# A nanobody against DNA-N1-methyladenine dioxygenase, one variant at a time

The target was DNA-N1-methyladenine dioxygenase from Marinomonas, and the starting binder was a nanobody.

Target sequence: MSQLQSRLFWERESLTMFGHEVSVPRQVAFIADEGVCYRYSGKDHLGTGWPDWLLAIKKEAESLAQQPFNAVLLNWYQDGDEYMGWHADDEKALGPAPVVAMLSLGATRPFLFRLKANHVIKHKVELEHASWLIMSASTQVLWQHSLPVRKRIKEERISLTFRLLL

Starting nanobody sequence: QVKLQESGGGLVQPGESLTLSCAVSVRSGRINFMGWYRQAPGKQREMVASIFSKFPDRYLDSVKGRFTVSRDNTKNTVKLQMNSLKPEDTAIYYCNALIFQGFVSLSYWGQGTQVTVSS

A model of the two together, with the target as the first chain:
């Protein structure tokens, strides 16, 4: 955890809502193969290579997901007030059948799924420290996911979400 | 509601054998991946051996030919047979399982079992 926090250039991105600038509710970092470009939250990000200390984690993600990855998006949640709203990882840069591998570090947080066709149908998992979550293409087609606010959680969490960008 | 319990660790002499066992309690879901990992003091945790459905078993190079991973699906148990043990095999050994829960897979860790090979 401490090496990730000190060795990366973290950003808190913002967006405009109803004429006001609103910060996104977490800090982000992007690491990818040299020359890989990824647009999210309205901003472009460019890969400049992988630090050596991350290569072992990348290899584990690829082993568990049974495919190569060329990018990782890191999200830093300072406490339970920071969150990720409902979405799916289905943008065009991920291709038609994306597989996503996410490593969770730090505080255990609930992670919610809801069926796109019927939001009443929900699932919850607990993302514990050092656990992996593998989301397949069918996950992104049928479900949305979120990391909800938990104000009683005072500890930080970092997620590493590995992706294959086209 | 998923629990992993390792057993079979202990103190042995160089050249001796141990069998580690990991019992997996799961109410629903399929176990797609089972792995043994180890962590020596001051070192990073490393994968030692794994079983992944429909794929060949994998081994850390330094244990190939000495360690064998196997799975008993009737008991949801994975075993690691460790032969010709060396002092450098001394570590806490952890079981990890990746469990498919209908539309996602989630991994779980056991608490670990100590293996000590006297020098």
């Amino acid at each position: 955890m401490s090496q990730l926090q000190s060795r990366l250039f973290w950003e808190r991105e913002s967006l405009t809502m109803f004429g006001h600038e609103v910060s996104v509710p977490r800090q982000v970092a992007f690491i990818a193969d040299e020359g890989v470009c990824y647009r999210y939250s309205g901003k472009d990000h460019l890969g400049t290579g992988w630090p050596d200390w991350l290569l072992a984690i990348k290899k584990e993600a690829e082993s568990l997901a049974q495919q190569p990855f060329n990018a990782v998006l890191l999200n830093w949640y300072q406490d339970g007030d920071e969150y990720m709203g409902w979405h799916a990882d289905d943008e065009k840069a991920l291709g038609p059948a994306p597989v996503v591998a996410m490593l969770s570090l730090g505080a255990t947080r609930p992670f919610l799924f809801r069926l796109k066709a019927n939001h009443v149908i929900k699932h919850k998992v607990e993302l514990e420290h050092a656990s992996w979550l593998i989301m397949s293409a069918s996950t992104q087609v049928l479900w949305q996911h979120s990391l909800p606010v938990r104000k009683r959680i005072k500890e930080e969490r970092i997620s590493l979400t590995f992706r294959l960008l086209l | 509601q998923v629990k992993l319990q390792e057993s079979g660790g202990g103190l042995v002499q160089p050249g001796e054998s141990l069998t580690l066992s990991c019992a997996v309690s799961v109410r629903s879901g399929r176990i797609n991946f089972m792995g043994w990992y180890r962590q020596a003091p001051g070192k990073q945790r490393e994968m030692v051996a794994s079983i992944f459905s429909k794929f060949p078993d994998r081994y850390l190079d330094s244990v190939k030919g000495r360690f064998t991973v196997s799975r008993d699906n009737t008991k949801n148990t994975v075993k690691l047979q460790m032969n010709s043990l060396k002092p450098e095999d001394t570590a806490i050994y952890y079981c990890n399982a990746l469990i498919f829960q209908g539309f996602v897979s989630l991994s779980y860790w056991g608490q670990g079992t100590q293996v000590t090979v006297s020098s």

Both the structures and the binding outcomes described here were computed from models of the interface; none of them has been measured.

## 1. Ser107Leu

Residues are numbered sequentially along each chain, so the nanobody positions do not follow an antibody numbering scheme. The first mutation, Ser107Leu, fell in CDR3. Ser107 sat against the target's Trp132, sharing a backbone-to-backbone hydrogen bond with it and adding a second hydrogen bond from its side chain to the Trp132 backbone.

Ser107Leu was expected to strengthen the complex with the target. Leu107 gave up the side-chain hydrogen bond but kept the backbone pairing, and it packed on the target's Leu64 as well as Trp132. The nanobody also shifted on the surface: Tyr37 lost a hydrogen bond to the target's Glu60, while Ser53 gained one to Gln66. A likely reason for the gain is that a larger, nonpolar side chain suited Leu64 better than small, polar Ser. Ser107Leu was carried forward into the parent sequence.

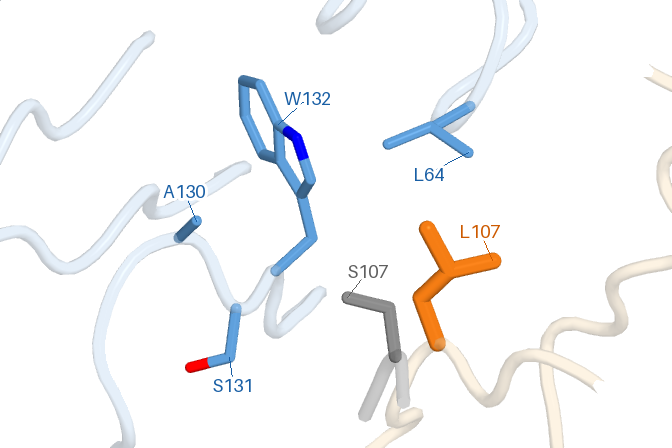
Close-up of Ser107Leu with the target's Leu64, Ala130, Ser131 and Trp132; the old side chain is gray, the new one orange and the target's residues blue. Dashes in these pictures mark polar contacts in a single prediction; some don't hold up in repeat predictions, and the text doesn't count them.

## 2. Ser53Asp/Leu107Ile

This variant joined a CDR2 mutation, Ser53Asp, to a CDR3 mutation, Leu107Ile. In the parent sequence, the Ser53 side chain hydrogen-bonded to the target's Gln66. Leu107 packed on Leu64 and Trp132 and paired with the Trp132 backbone.

Honestly, the Ser53Asp/Leu107Ile mutant looked like a large step backward in the predictions. The model could not place it reliably on the target, so there were no new contacts to interpret. With two mutations made together, the loss could not be assigned to either one. The parent sequence stayed as it was.

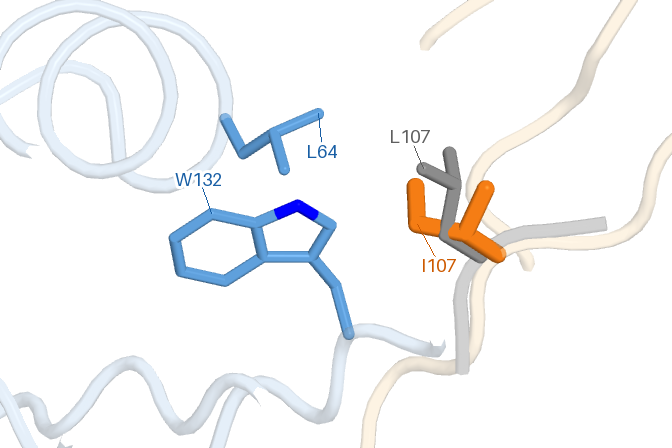
Close-up of Leu107Ile with the target's Leu64 and Trp132.

## 3. Arg58Thr/Leu98Phe/Phe100Leu/Leu107Ile

Four mutations came together here, one in CDR2 (Arg58Thr) and three in CDR3 (Leu98Phe, Phe100Leu and Leu107Ile). Arg58 made no lasting contact with the target, and Phe100 only grazed Ser138. Leu98 packed on the target's Ile134, and Leu107 held its place against Leu64 and Trp132.

Here is the predicted call for this variant: binding was down, and by a wide margin. Again the modelled placement was too uncertain to show what the new side chains touched. Phe is bulkier than Leu, so crowding near Ile134 was one possibility, but nothing separated that mutation from the other three. None was kept.

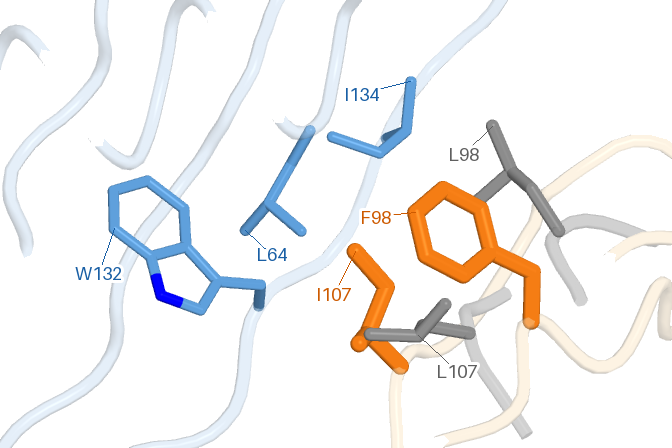
Close-up of Leu107Ile and Leu98Phe with the target's Leu64, Trp132 and Ile134.

## 4. Phe33Tyr/Phe52Asn

Phe33Tyr lay in CDR1 and Phe52Asn in CDR2. Phe33 had no lasting contact with the target in the parent sequence, whereas Phe52 packed on Gln66.

It was binding to the target that was assessed, and this variant was predicted to bind more strongly than the parent sequence. Tyr33 now packed on the target's Leu64, and Asn52 stayed against Gln66. Phe55 also came to rest on Gln66, while Met34 let go of Leu64. Polar Asn may have been a better neighbor than Phe for polar Gln66, although the shares of the two mutations could not be separated. Both joined the parent sequence, alongside Leu107.

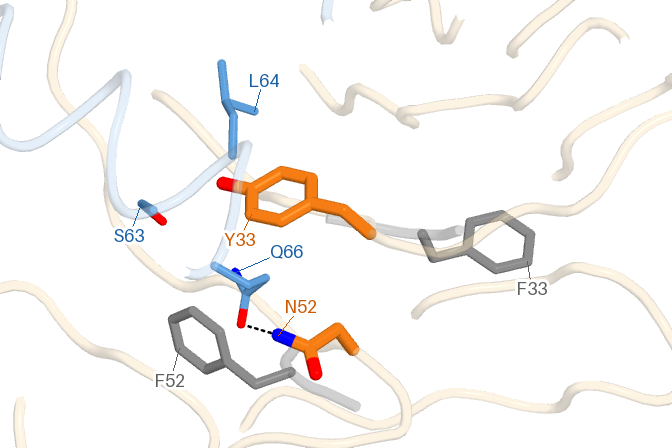
Close-up of Phe52Asn and Phe33Tyr with the target's Ser63, Leu64 and Gln66.

## 5. Phe55Ser/Phe103His/Val104Gly/Leu107Met

Phe55Ser changed CDR2, and the other three mutations changed CDR3. Phe55 packed on the target's Gln66. Phe103 sat among Phe113, His123, Val125 and Trp143, with a backbone hydrogen bond to Thr139. Val104 packed on Phe113, Leu133 and Met135, and Leu107 on Leu64 and Trp132.

This variant looked like a far worse binder than the parent sequence in the predictions. Much of the interface survived: Ser55 hydrogen-bonded to Gln66, His103 kept most of its neighbors and its backbone bond, and Met107 matched the contacts of Leu107. The clearest loss was at Gly104, which only brushed Leu133, Ile134 and Thr139. Having no side chain to fill the nonpolar space left by Val, Gly104 probably contributed, but the mutations were not tested apart. The parent sequence was unchanged.

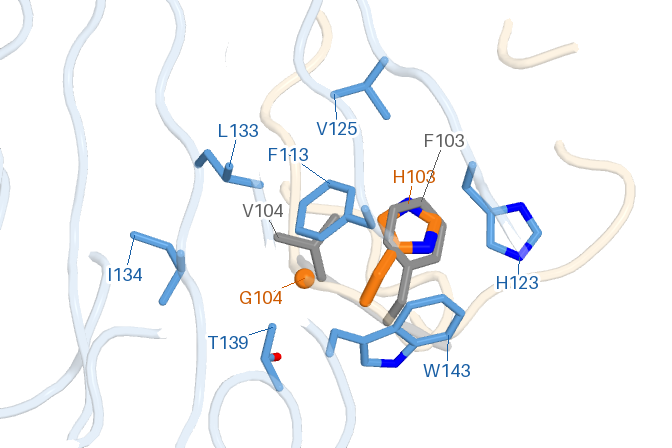
Close-up of Phe103His and Val104Gly with the target's Phe113, His123, Val125, Leu133, Ile134, Thr139 and Trp143.

## 6. Val104Phe/Ser105Val

Two neighbors in CDR3 changed together. Val104 packed on the target's Phe113, Leu133 and Met135. Ser105 packed on Ile134 and paired with it backbone to backbone.

Swap in Val104Phe/Ser105Val and the nanobody ended up a much weaker binder, according to the predictions. No reliable placement emerged, so the fate of the old contacts was unknown. Both new side chains were larger than the ones they replaced, and this stretch may have lacked the room. Neither mutation was carried forward.

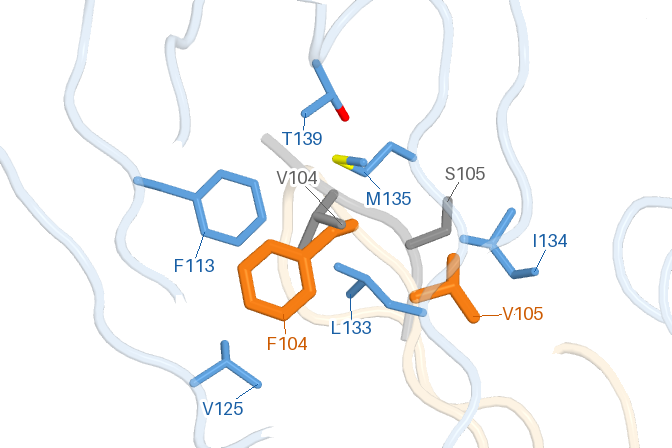
Close-up of Val104Phe and Ser105Val with the target's Phe113, Val125, Leu133, Ile134, Met135 and Thr139.

## 7. Leu107Ile

Here Leu107Ile was made alone. Leu107 in the parent sequence packed on the target's Leu64 and Trp132 and shared the backbone pairing with Trp132.

Leu107Ile was expected to weaken the complex with the target considerably. Ile107 still packed on both residues, but the backbone pairing was gone, and Asn52 and Phe55 both came away from Gln66. In exchange, Tyr37 hydrogen-bonded to Ser63 and Arg45 formed a salt bridge with Glu60. Leu and Ile match in size and polarity, so neither property explained the result; the lost contacts were merely consistent with it. Leu107 stayed.

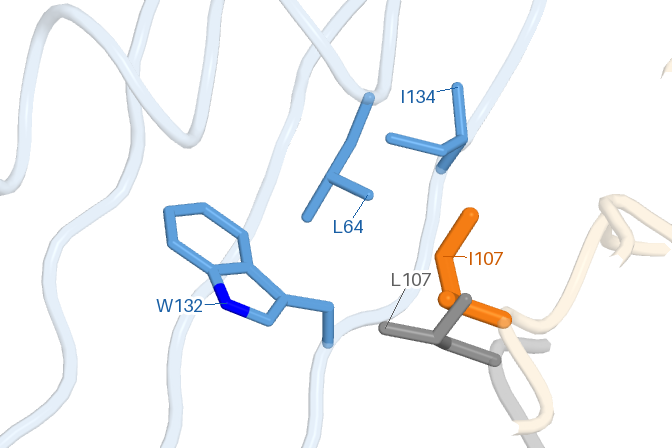
Close-up of Leu107Ile with the target's Leu64, Trp132 and Ile134.

## 8. Leu107His

The same CDR3 position was changed again, this time to His. The residue being replaced was still Leu107, packed on Leu64 and Trp132 and paired with the Trp132 backbone.

Honestly, the Leu107His mutant looked like a large step backward in the predictions. The model gave no dependable placement, so His107 could not be assigned any contacts. A probable reason is that His is polar and suits nonpolar Leu64 less well than Leu does. Leu107 stayed in the parent sequence.

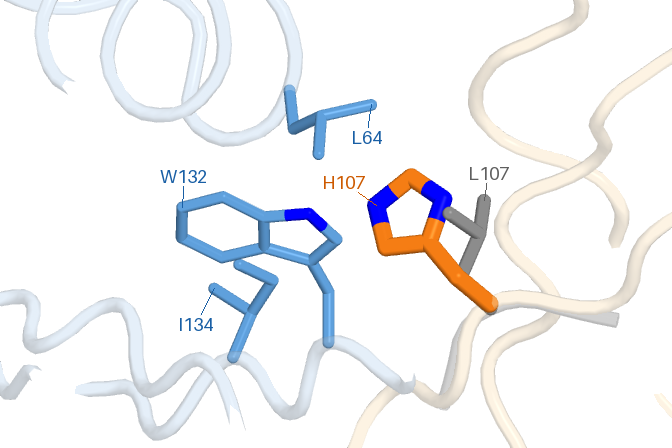
Close-up of Leu107His with the target's Leu64, Trp132 and Ile134.

## 9. Asn52Phe/Ile99Val/Phe103Gly/Val104Ile

Asn52Phe restored the starting residue in CDR2, while the other three mutations fell in CDR3. Asn52 packed on the target's Gln66, and Ile99 had no lasting contact. Phe103 filled the space among Phe113, His123, Val125 and Trp143, and Val104 lay on Phe113, Leu133 and Met135.

Here is the predicted call for this variant: binding was down, and steeply. Its placement on the target was too doubtful to yield contacts. Gly103 had no side chain to occupy the mostly aromatic pocket, which may have mattered, though three other mutations accompanied it. All four were dropped.

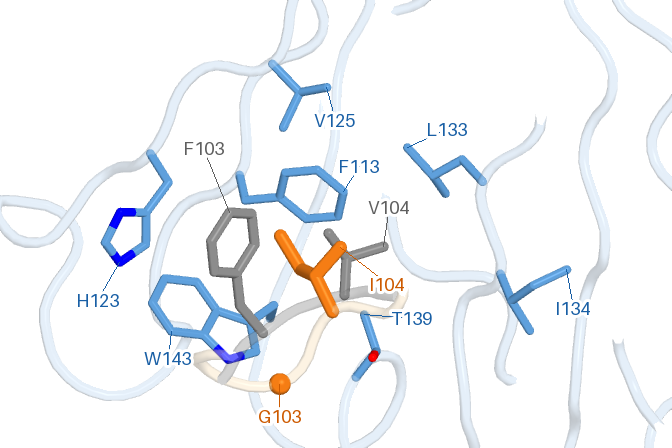
Close-up of Val104Ile and Phe103Gly, laid onto the earlier design's pose, with the target's Phe113, His123, Val125, Leu133, Ile134, Thr139 and Trp143.

## 10. Tyr33Gly/Phe55Leu/Val104Gly/Ser105Lys

This set spanned all three CDRs. Tyr33 packed on the target's Leu64 and Phe55 on Gln66. Val104 packed on Phe113, Leu133 and Met135, while Ser105 packed on Ile134 and paired with its backbone.

It was binding to the target that was assessed, and this variant was predicted to bind far less strongly than the parent sequence. Leu55 and Lys105 kept the contacts of the residues they replaced. Gly33 touched nothing lasting, Gly104 just skimmed Leu133, Ile134 and Thr139, and Asn52 lost Gln66. The two Gly residues removed side chains that had packed on the target, a likely part of the loss, but the variant did not isolate them. The parent sequence was kept.

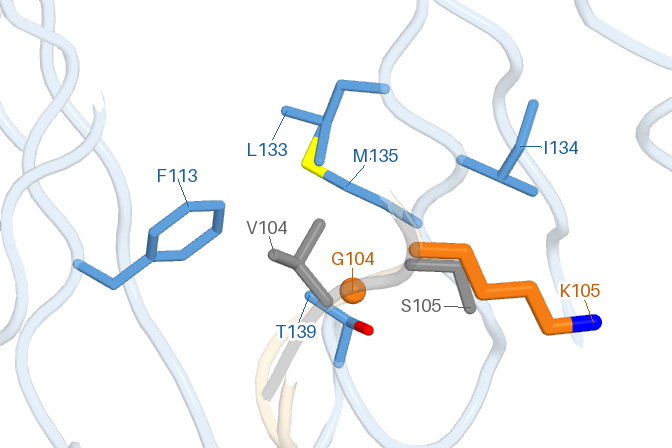
Close-up of Val104Gly and Ser105Lys with the target's Phe113, Leu133, Ile134, Met135 and Thr139.

## 11. Ser105Val

Ser105Val was now tested alone. Ser105, in CDR3, packed on the target's Ile134 and shared a backbone-to-backbone hydrogen bond with it.

The Ser105Val variant looked like a far worse binder than the parent sequence in the predictions. It could not be placed with confidence, so whether the backbone pairing survived was unclear. Val is bulkier than Ser and lacks its polar group, and either difference could have disturbed this tight strand-like contact. Ser105 stayed.

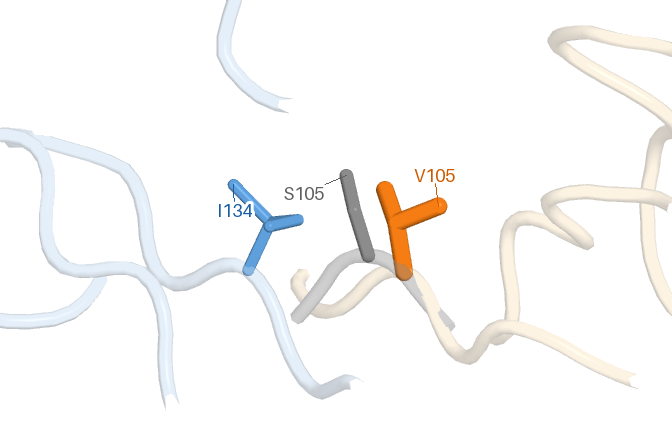
Close-up of Ser105Val with the target's Ile134.

## 12. Tyr33Phe/Phe103Met/Ser105Gly/Leu107Trp

Tyr33Phe returned CDR1 to its starting residue, and three CDR3 mutations came with it. Tyr33 packed on Leu64, Phe103 sat in the pocket lined by Phe113, His123, Val125 and Trp143, Ser105 paired with Ile134, and Leu107 rested on Leu64 and Trp132.

Swap in these four mutations and the nanobody ended up a much weaker binder, by prediction. The model settled on no trustworthy arrangement. Trp is far larger than Leu and may not have fitted at position 107, but any of the four could have been responsible. None was carried forward.

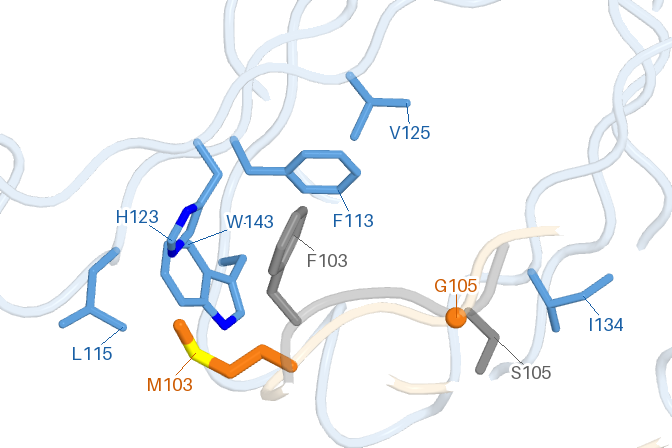
Close-up of Phe103Met and Ser105Gly, laid onto the earlier design's pose, with the target's Phe113, Leu115, His123, Val125, Ile134 and Trp143.

## 13. Asn32Glu/Ser53Asp/Phe103Pro/Leu107Ile

Asn32Glu lay in CDR1, Ser53Asp in CDR2, and Phe103Pro and Leu107Ile in CDR3. Neither Asn32 nor Ser53 had a lasting contact in the parent sequence. Phe103 and Leu107 held the positions already described, in the aromatic pocket and against Leu64 and Trp132.

This combination was expected to strengthen the complex with the target. Pro103 lost Val125 but still packed on Phe113, His123 and Trp143, and kept its backbone hydrogen bond to Thr139. Ile107 kept its packing and, unlike in the single mutant, the backbone pairing with Trp132. After a shift in pose, the Tyr33 side chain hydrogen-bonded to the Leu64 backbone and packed on Gln66, and Tyr37 hydrogen-bonded to Ser63. Glu32 and Asp53 touched nothing lasting. Nonpolar Pro probably remained compatible with the pocket, but the source of the gain was not isolated. All four mutations joined the parent sequence.

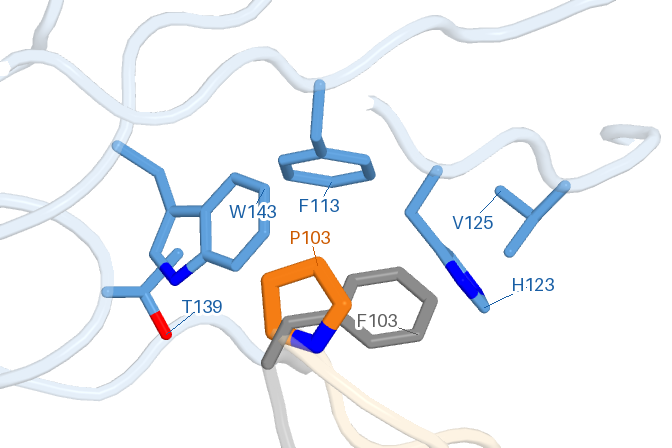
Close-up of Phe103Pro with the target's Phe113, His123, Val125, Thr139 and Trp143.

## 14. Phe100His

This single mutation in CDR3 replaced Phe100, which had no lasting contact with the target.

Honestly, the Phe100His mutant looked like a wash in the predictions. His100 made no lasting contact either, though Gln101 nearby lost a backbone hydrogen bond to the target's His123. A side chain that does not touch the target can often change with little effect, which fits this result. Phe100 was retained.

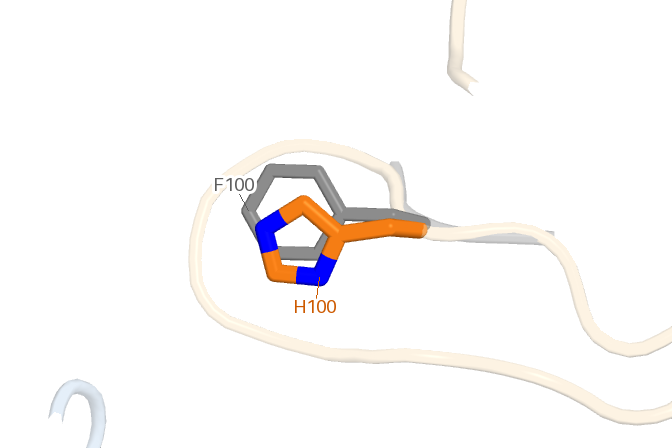
Close-up of Phe100His, with no target residue close enough to be drawn.

## 15. Asn96Glu/Leu98Ile/Leu106Ile/Ile107Pro

All four mutations were in CDR3. Asn96 only grazed the target's Leu64, Leu98 packed on Ile134, and Leu106 on Leu133. Ile107 packed on Leu64 and Trp132 and paired with the Trp132 backbone.

Here is the predicted call for this variant: binding was sharply down. Pro107 kept the packing but lost the backbone pairing. Ile98 made only faint contact with Leu64 and Ile134, and Ile106 moved from Leu133 to Val125. Tyr33 and Tyr37 also lost their hydrogen bonds to Leu64 and Ser63. Pro is poorly suited to backbone hydrogen bonding, a likely factor at 107, but the four effects were not separated. The parent sequence remained that of variant 13.

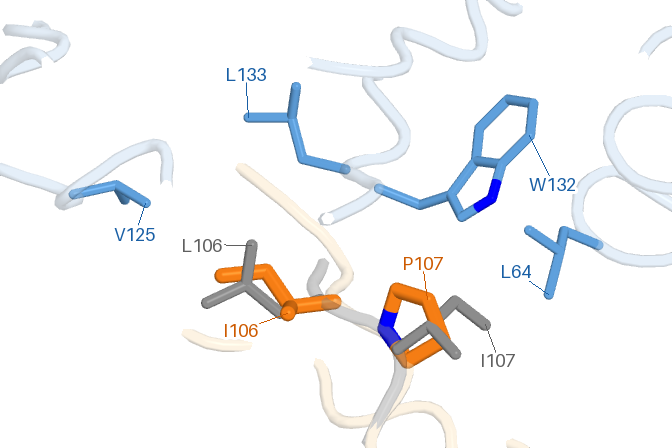
Close-up of Ile107Pro and Leu106Ile with the target's Leu64, Val125, Trp132 and Leu133.

## The final design

The best design overall was therefore variant 13, predicted to bind far better than the starting nanobody. It differed from the start by Asn32Glu, Phe33Tyr, Phe52Asn, Ser53Asp, Phe103Pro and Ser107Ile, the last reached by way of Leu.

Final nanobody sequence: QVKLQESGGGLVQPGESLTLSCAVSVRSGRIEYMGWYRQAPGKQREMVASINDKFPDRYLDSVKGRFTVSRDNTKNTVKLQMNSLKPEDTAIYYCNALIFQGPVSLIYWGQGTQVTVSS

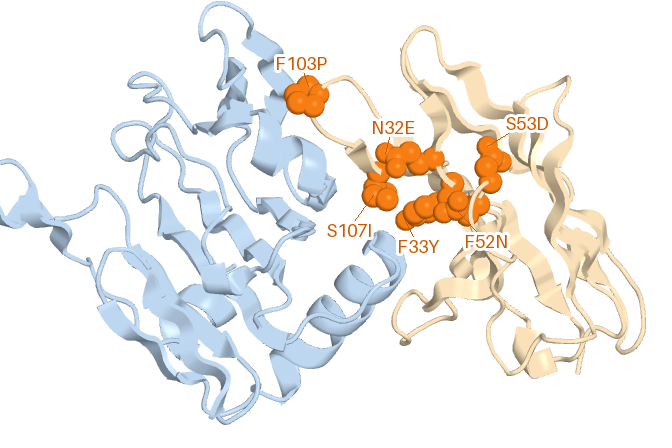
The whole final complex, with the target pale blue, the nanobody pale orange and the side chains that differ from the start shown as orange spheres.

## What this target wants from a binder

The predictions favored a CDR3 that paired with the target's backbone at Ile134 and Trp132 while filling the nonpolar surface around them. Position 105 favored small, polar Ser: Val failed alone, and Gly and Lys appeared only in losing combinations. Position 104 favored Val, since every variant that replaced it with Gly, Phe or Ile lost, always alongside other mutations.

Position 107 needed a nonpolar side chain and the backbone pairing with Trp132. Leu improved on Ser, and His failed alone. Ile failed alone yet belonged to the best design, so its value depended on its surroundings. Position 103 accepted Phe or, in the winning combination, Pro; His, Gly and Met appeared only in losing sets.

Around the target's Leu64 and Gln66, the predictions favored Tyr at 33 and polar Asn at 52, though these arrived together. The mutations to avoid were those that emptied position 104, added bulk at 105 or put a polar side chain at 107.